Student: A histidine sits amid the helices of this site, flanked by hydrophobic side chains. The target is a PRD domain-containing protein from Eubacteriales, and the binder is a nanobody.

Target sequence: MNLNELLMERLNILEENHVICKEAASFSKIAVVHILAEIPDLEESKAVMFITHLAMAVQRILSGEDETALDSEVLKSVMDEPVFRQAQELRDELLQETEIQFPQSEKDFLAVHLCNLLT

Starting binder: EVQLVESGGGLVQPGGSLRLSCAASGFTFSRYWMYWVRQAPGKGLEWVSEIAGNGGYTKYADSVEGRFTISRDNAKNTLYLQMNSLRPEDTAVYYCAKDDWLAWLYGGDFISRGQGTLVTVSS

Tutor: That is target H53, numbering each chain sequentially rather than by an antibody scheme. Binder D99, W101 and W104, all in the CDR3 loop, touch it. However plausible, the structures and binding effects here are computed, not measured. Each trial mutates the best design so far, called the reference.

Student: The first trial changes R to K at position 31 in CDR1, plus N to H at position 54 and Y to W at position 57 in CDR2. R31 forms salt bridges with target E65 and E67, N54 hydrogen-bonds to target H18's backbone, and Y57 to target R10. Does the binder become less sticky?

Tutor: Yes, it is predicted to be far less sticky. No reliable placement on the target emerges, so the blame cannot be divided.

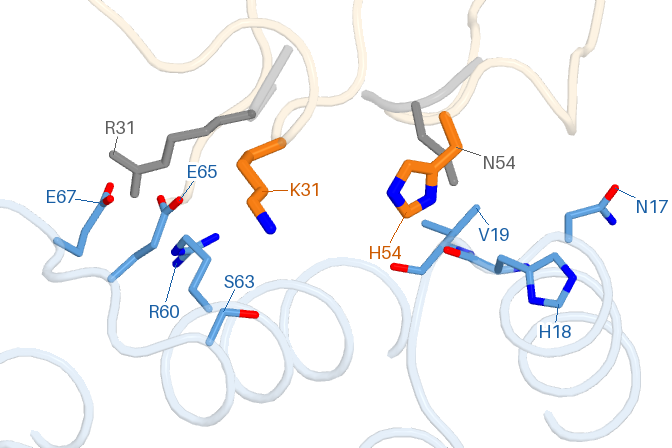
R to K at position 31 and N to H at position 54 near target H18, E65 and E67, with old side chains gray, new ones orange and target residues blue. In every panel, a dashed line is a polar contact in that particular model; the discussion ignores those that don't recur across predictions.

Student: What's the verdict on R to S at position 31 with W to Y at position 104? R31 has those salt bridges, and W104 rests against target M49, H53 and H113.

Tutor: Unfavourable, with much weaker predicted binding and an uncertain pose. Losing a charge and some ring surface may loosen both loops.

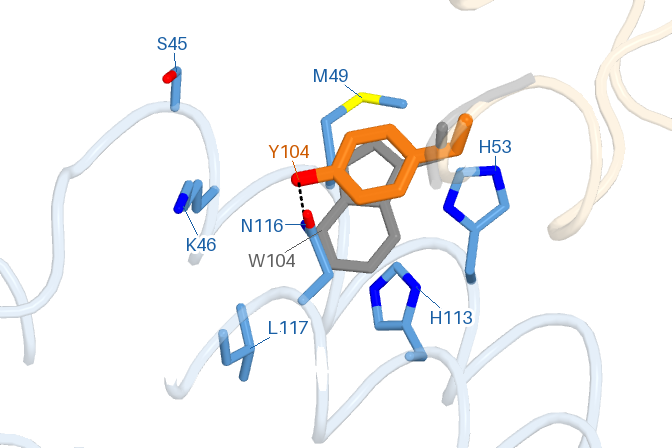
W to Y at position 104, near target M49, H53 and H113.

Student: Does R to S at position 31 strengthen the hold alongside L to G at position 105, where the CDR3 leucine touches target V112?

Tutor: No, predicted binding gets weaker. The new contacts are unresolved, though glycine has no side chain to replace leucine's.

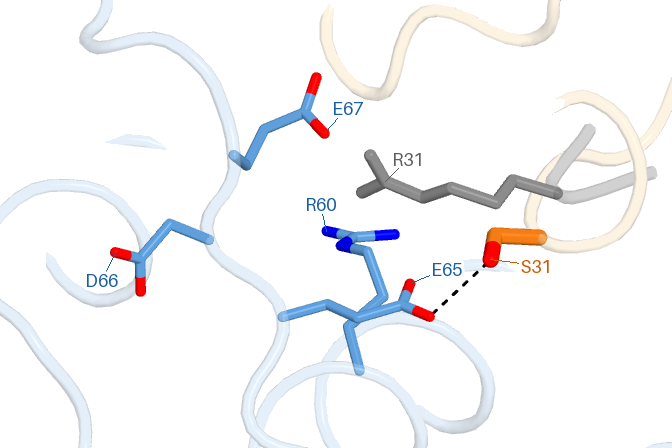
R to S at position 31, near target R60, E65 and E67.

Student: Take R to K at position 31, beside the target's glutamates, and W to Y at position 104, beside its H53. Is that less sticky?

Tutor: Yes, much less in the prediction, with no dependable pose. Keeping the positive charge is apparently not enough to rescue this pairing.

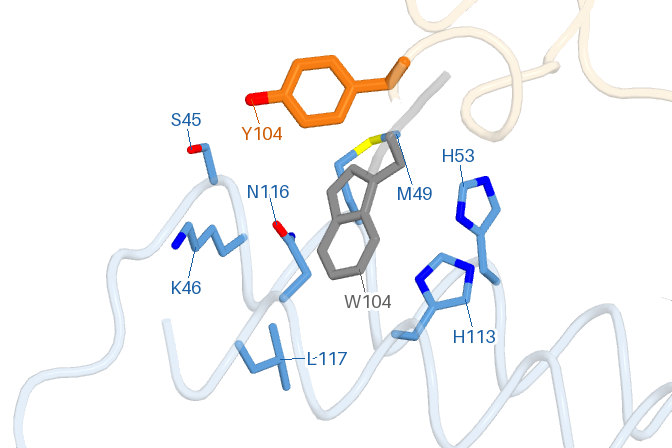
W to Y at position 104, overlaid on the reference pose near target M49 and H53.

Student: What's the verdict on Y to L at position 35, W to L at position 104 and L to F at position 105? Y35 in CDR1 grazes target M49, while the other two meet target H53 and V112, respectively.

Tutor: Unfavourable: computed binding is far weaker. With the placement in doubt, the contacts offer no explanation.

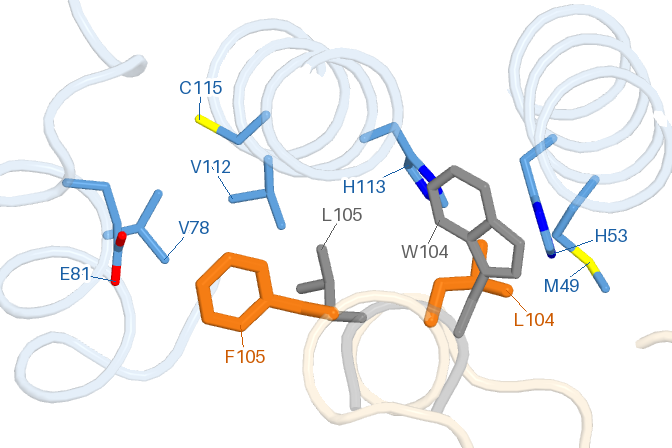
W to L at position 104 and L to F at position 105, near target M49, H53 and V112.

Student: Does L to Y at position 102 with G to E at position 108 strengthen the hold? Both are in CDR3, where L102 brushes target L70 and V74 and G108 has no lasting contact.

Tutor: Yes, it strengthens predicted binding, and both mutations enter the reference. Y102 settles against target L70 and V74, perhaps because its ring reaches farther, while E108 finds no steady partner. Binder W101 gains hydrogen bonds to target E67 and H113, though binder W104 loosens from target M49 and H53. Neither mutation is tested alone.

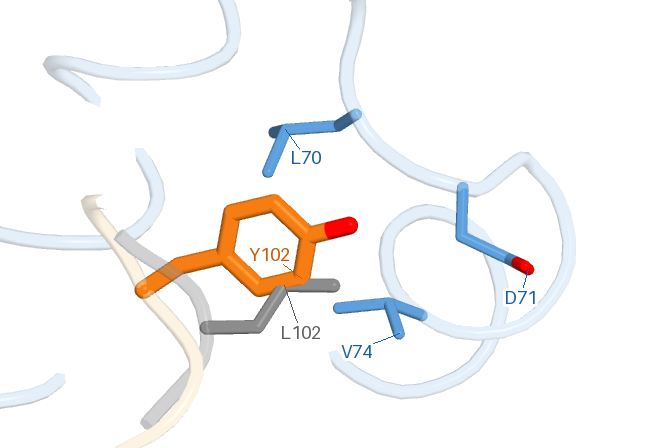
L to Y at position 102, near target L70 and V74.

Student: On this reference, R31 pairs with target E65 and W104 only skims target M49. Do R to S at position 31 and W to Y at position 104 make it less sticky?

Tutor: Yes, far less by prediction, and the pose is unsettled. The improved background does not seem to accommodate this pair either.

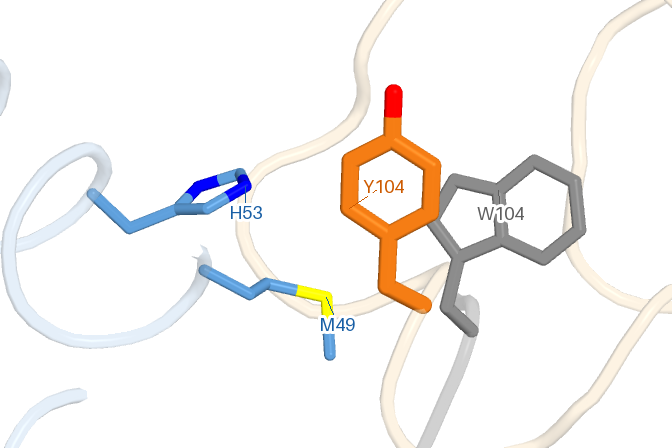
W to Y at position 104, near target M49 and H53.

Student: What's the verdict here on R to S at position 31 with L to G at position 105? R31 still meets target E65, and L105 now lies against target M49, V112, H113 and N116.

Tutor: Unfavourable, with much weaker binding expected and no trustworthy pose. The pair probably gives up a salt bridge and broad packing without compensation.

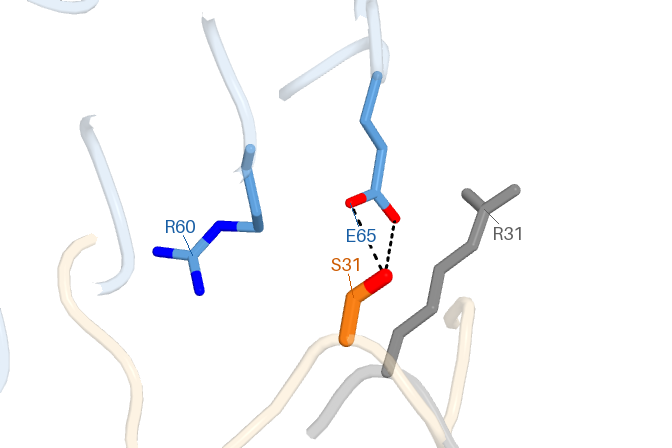
R to S at position 31, near target R60 and E65.

Student: Consider Y to I at position 32 in CDR1, with E to D at position 50 and G to R at position 56 in CDR2. Y32 hydrogen-bonds to target E67, E50 forms a salt bridge with target R10, and G56 grazes target N17. Does the hold strengthen?

Tutor: No, modelled binding gets far weaker. The arrangement is unclear, but isoleucine lacks a hydroxyl, and aspartate may be too short for the bridge.

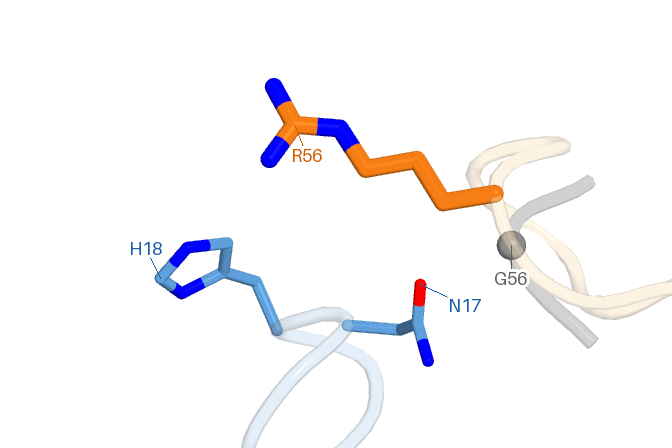
G to R at position 56, near target N17 and H18.

Student: With E to Y at position 50 and Y to W at position 57, is the binder less sticky? Both old residues engage target R10, and Y57 also covers target I13 and L14.

Tutor: Yes, it is predicted to be much less sticky, with no clear placement. Target R10 plausibly loses both polar partners, and the bulkier rings may crowd it.

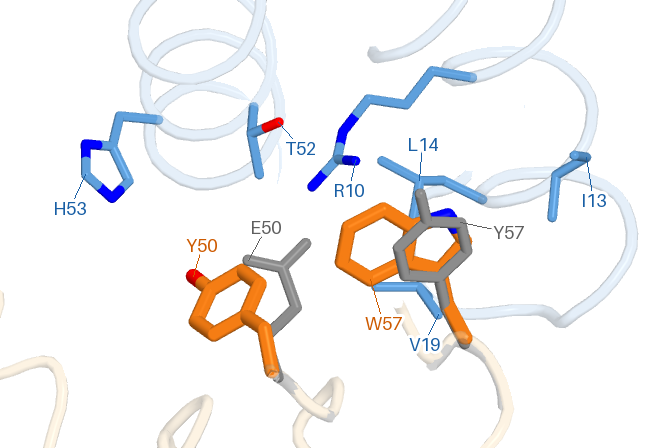
E to Y at position 50 and Y to W at position 57, overlaid on the reference pose near target R10, I13 and L14.

Student: What's the verdict on W to F at position 104 with I to V at position 111, also in CDR3? W104 hardly reaches target M49, and I111 has no stable contact.

Tutor: Favourable: predicted binding improves, and this becomes the reference. F104 nestles against target M49, V112, H113 and N116, and binder Y102 gains target V112 and H113. The smaller ring may fit better, although binder V111, still without a partner, could help indirectly.

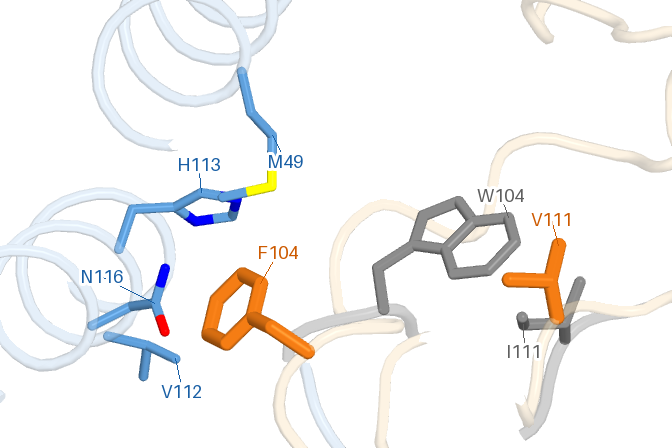
W to F at position 104 and I to V at position 111, with target M49, V112, H113 and N116.

Student: Do G to S at position 56, Y to G at position 57 and F to G at position 104 strengthen the hold? G56 brushes target N17 and V19, Y57 meets target R10, I13 and L14, and F104 has the packing just described.

Tutor: No, computed binding falls sharply, leaving the pose in doubt. Removing two aromatic rings probably strips away much buried surface.

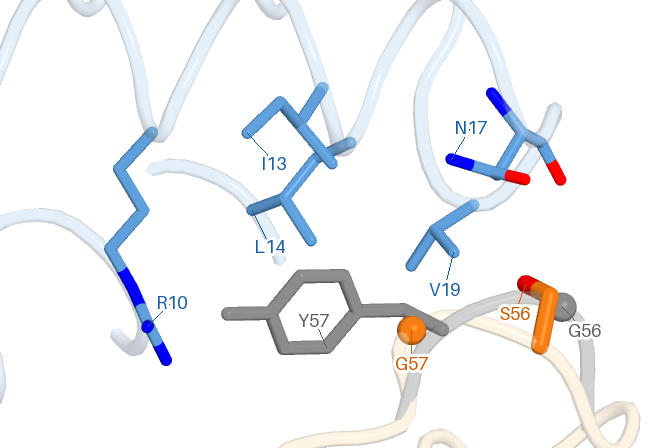
G to S at position 56 and Y to G at position 57, overlaid on the reference pose near target R10, L14 and N17.

Student: R31 now hydrogen-bonds to target D66's backbone, close to the like charge of target R60, and F104 still lies by target M49 and V112. With R to S at position 31 and F to Y at position 104, is the binder less sticky?

Tutor: Yes, far less in the model, with no reliable pose. The added ring hydroxyl may fit poorly in this loop arrangement.

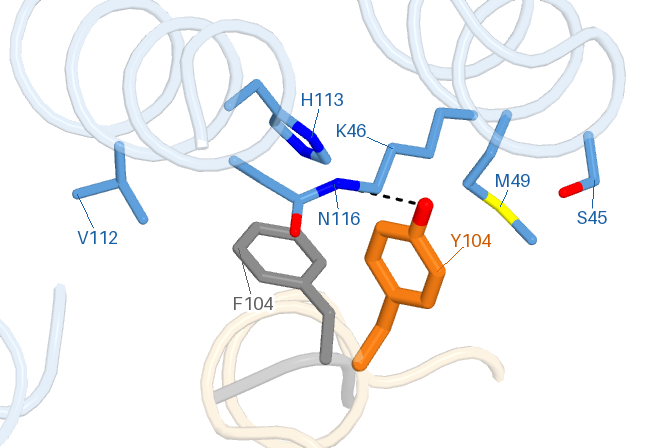
F to Y at position 104, near target M49, V112 and N116.

Student: What's the verdict on R to S at position 31, beside target D66, with V to I at position 111, which has no steady contact?

Tutor: Unfavourable, with far weaker predicted binding. S31 only grazes target E65, I111 remains unengaged, and binder W101 loses its backbone hydrogen bond to target H53. Serine's short reach is a likely cause here, though the mutations are not separated.

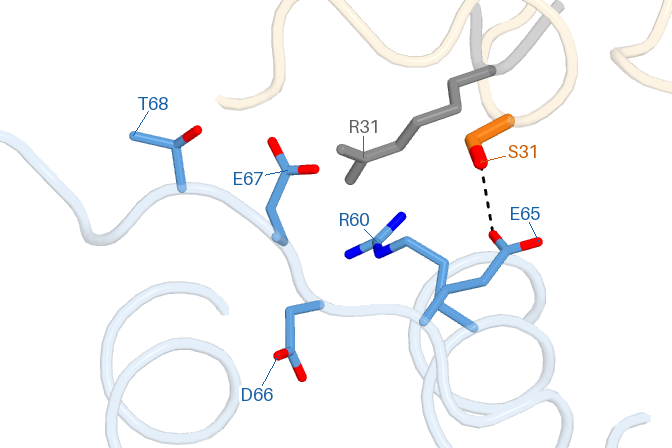
R to S at position 31, near target R60, E65 and D66.

Student: Does R to S at position 31 with Y to W at position 102 strengthen the hold? R31 bonds to target D66, and Y102 touches target L70, F109, V112 and H113.

Tutor: No, expected binding gets much weaker. S31 again skims target E65, and W102 keeps only target L70 and F109. Binder F104 and L105 also lose some packing, suggesting that the larger ring disturbs CDR3.

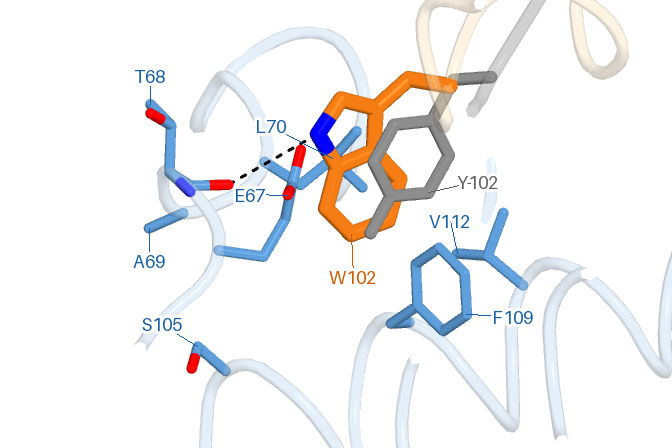
Y to W at position 102, near target L70, F109 and V112.

Student: Combine R to S at position 31, F to Y at position 104 and L to G at position 105. R31 bonds to target D66, F104 lies by target M49 and V112, and L105 touches target L70, V78 and V112. Is that less sticky?

Tutor: No, it is predicted to become stickier, and it is the new reference. The binder shifts, with S31 hydrogen-bonding to target E65 and, through its backbone, to target R60. Y104 rests on target V74, V78, V112 and N116, while G105 has no lasting contact. Binder Y35 gains a hydrogen bond to target H53 as binder D99 and W101 lose theirs.

The same variant without the glycine fares far worse, so that mutation makes the difference in this background. It may free room for Y104 where leucine used to pack.

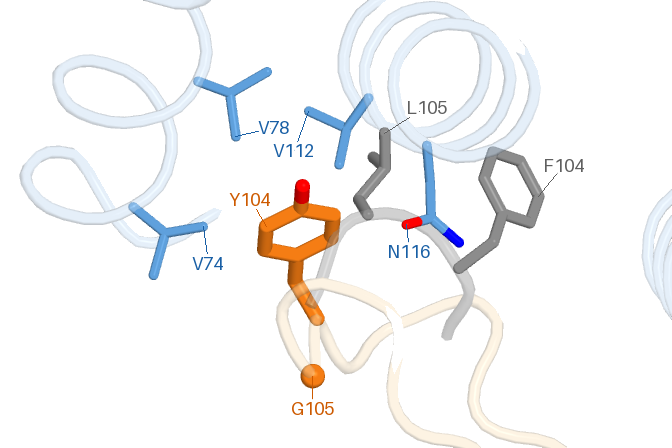
F to Y at position 104 and L to G at position 105 near target V74, V78, V112 and N116, with the old binder overlaid on the new pose.

Student: What's the verdict on Y to G at position 102 with Y to F at position 104? Y102 now hydrogen-bonds to target R60 and E106 and leans on target E67 and F109, while Y104 covers those target valines.

Tutor: Unfavourable: predicted binding is far weaker and the pose uncertain. Losing Y102's ring and hydroxyl seems the likelier cause, but position 104 may contribute.

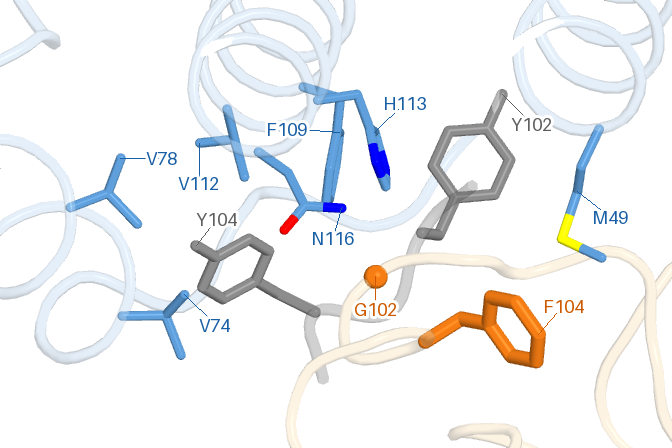
Y to G at position 102 and Y to F at position 104, overlaid on the reference pose near target V78, F109 and V112.

Student: Which design is best overall?

Tutor: The one carrying S31, Y102, Y104, G105, E108 and V111. It is predicted to bind far better than the start, with a confidently modelled interface.

Final binder: EVQLVESGGGLVQPGGSLRLSCAASGFTFSSYWMYWVRQAPGKGLEWVSEIAGNGGYTKYADSVEGRFTISRDNAKNTLYLQMNSLRPEDTAVYYCAKDDWYAYGYGEDFVSRGQGTLVTVSS

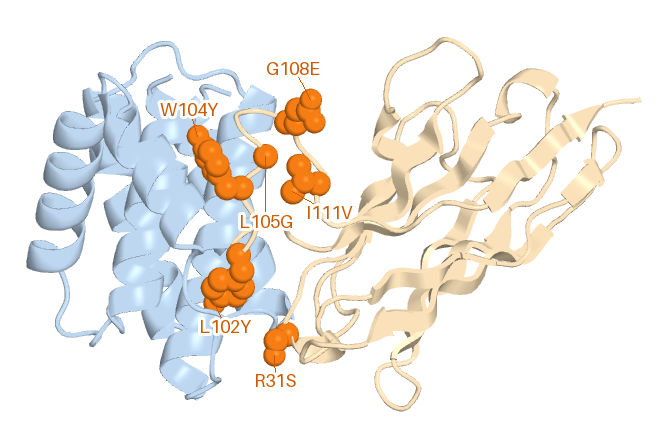
The whole final complex, with the target pale blue, the binder pale orange and side chains that differ from the start as orange spheres.

Student: So what does this target want from a binder?

Tutor: The predictions favour aromatic rings against its helices. In CDR3, W101 lies among target F50, H53, L54, F109 and H113, Y102 offers a hydroxyl to target R60 and E106, and Y104 covers the target's valines. In CDR1, W33 meets target L14, T52 and M56, and Y35 bonds to target H53. In CDR2, acidic E50 and aromatic Y57 hold target R10, while N54 bonds to the target's backbone. W33 and W101 are never mutated, so their importance is inferred from contacts.

The predictions discourage replacing the binder's contacting rings with glycine or disturbing the partners of target R10, although those mutations always come with others. Small residues at binder positions 31 and 105 and tyrosine at 104 are favoured as a set: every trial introducing only part of it gives weaker predicted binding.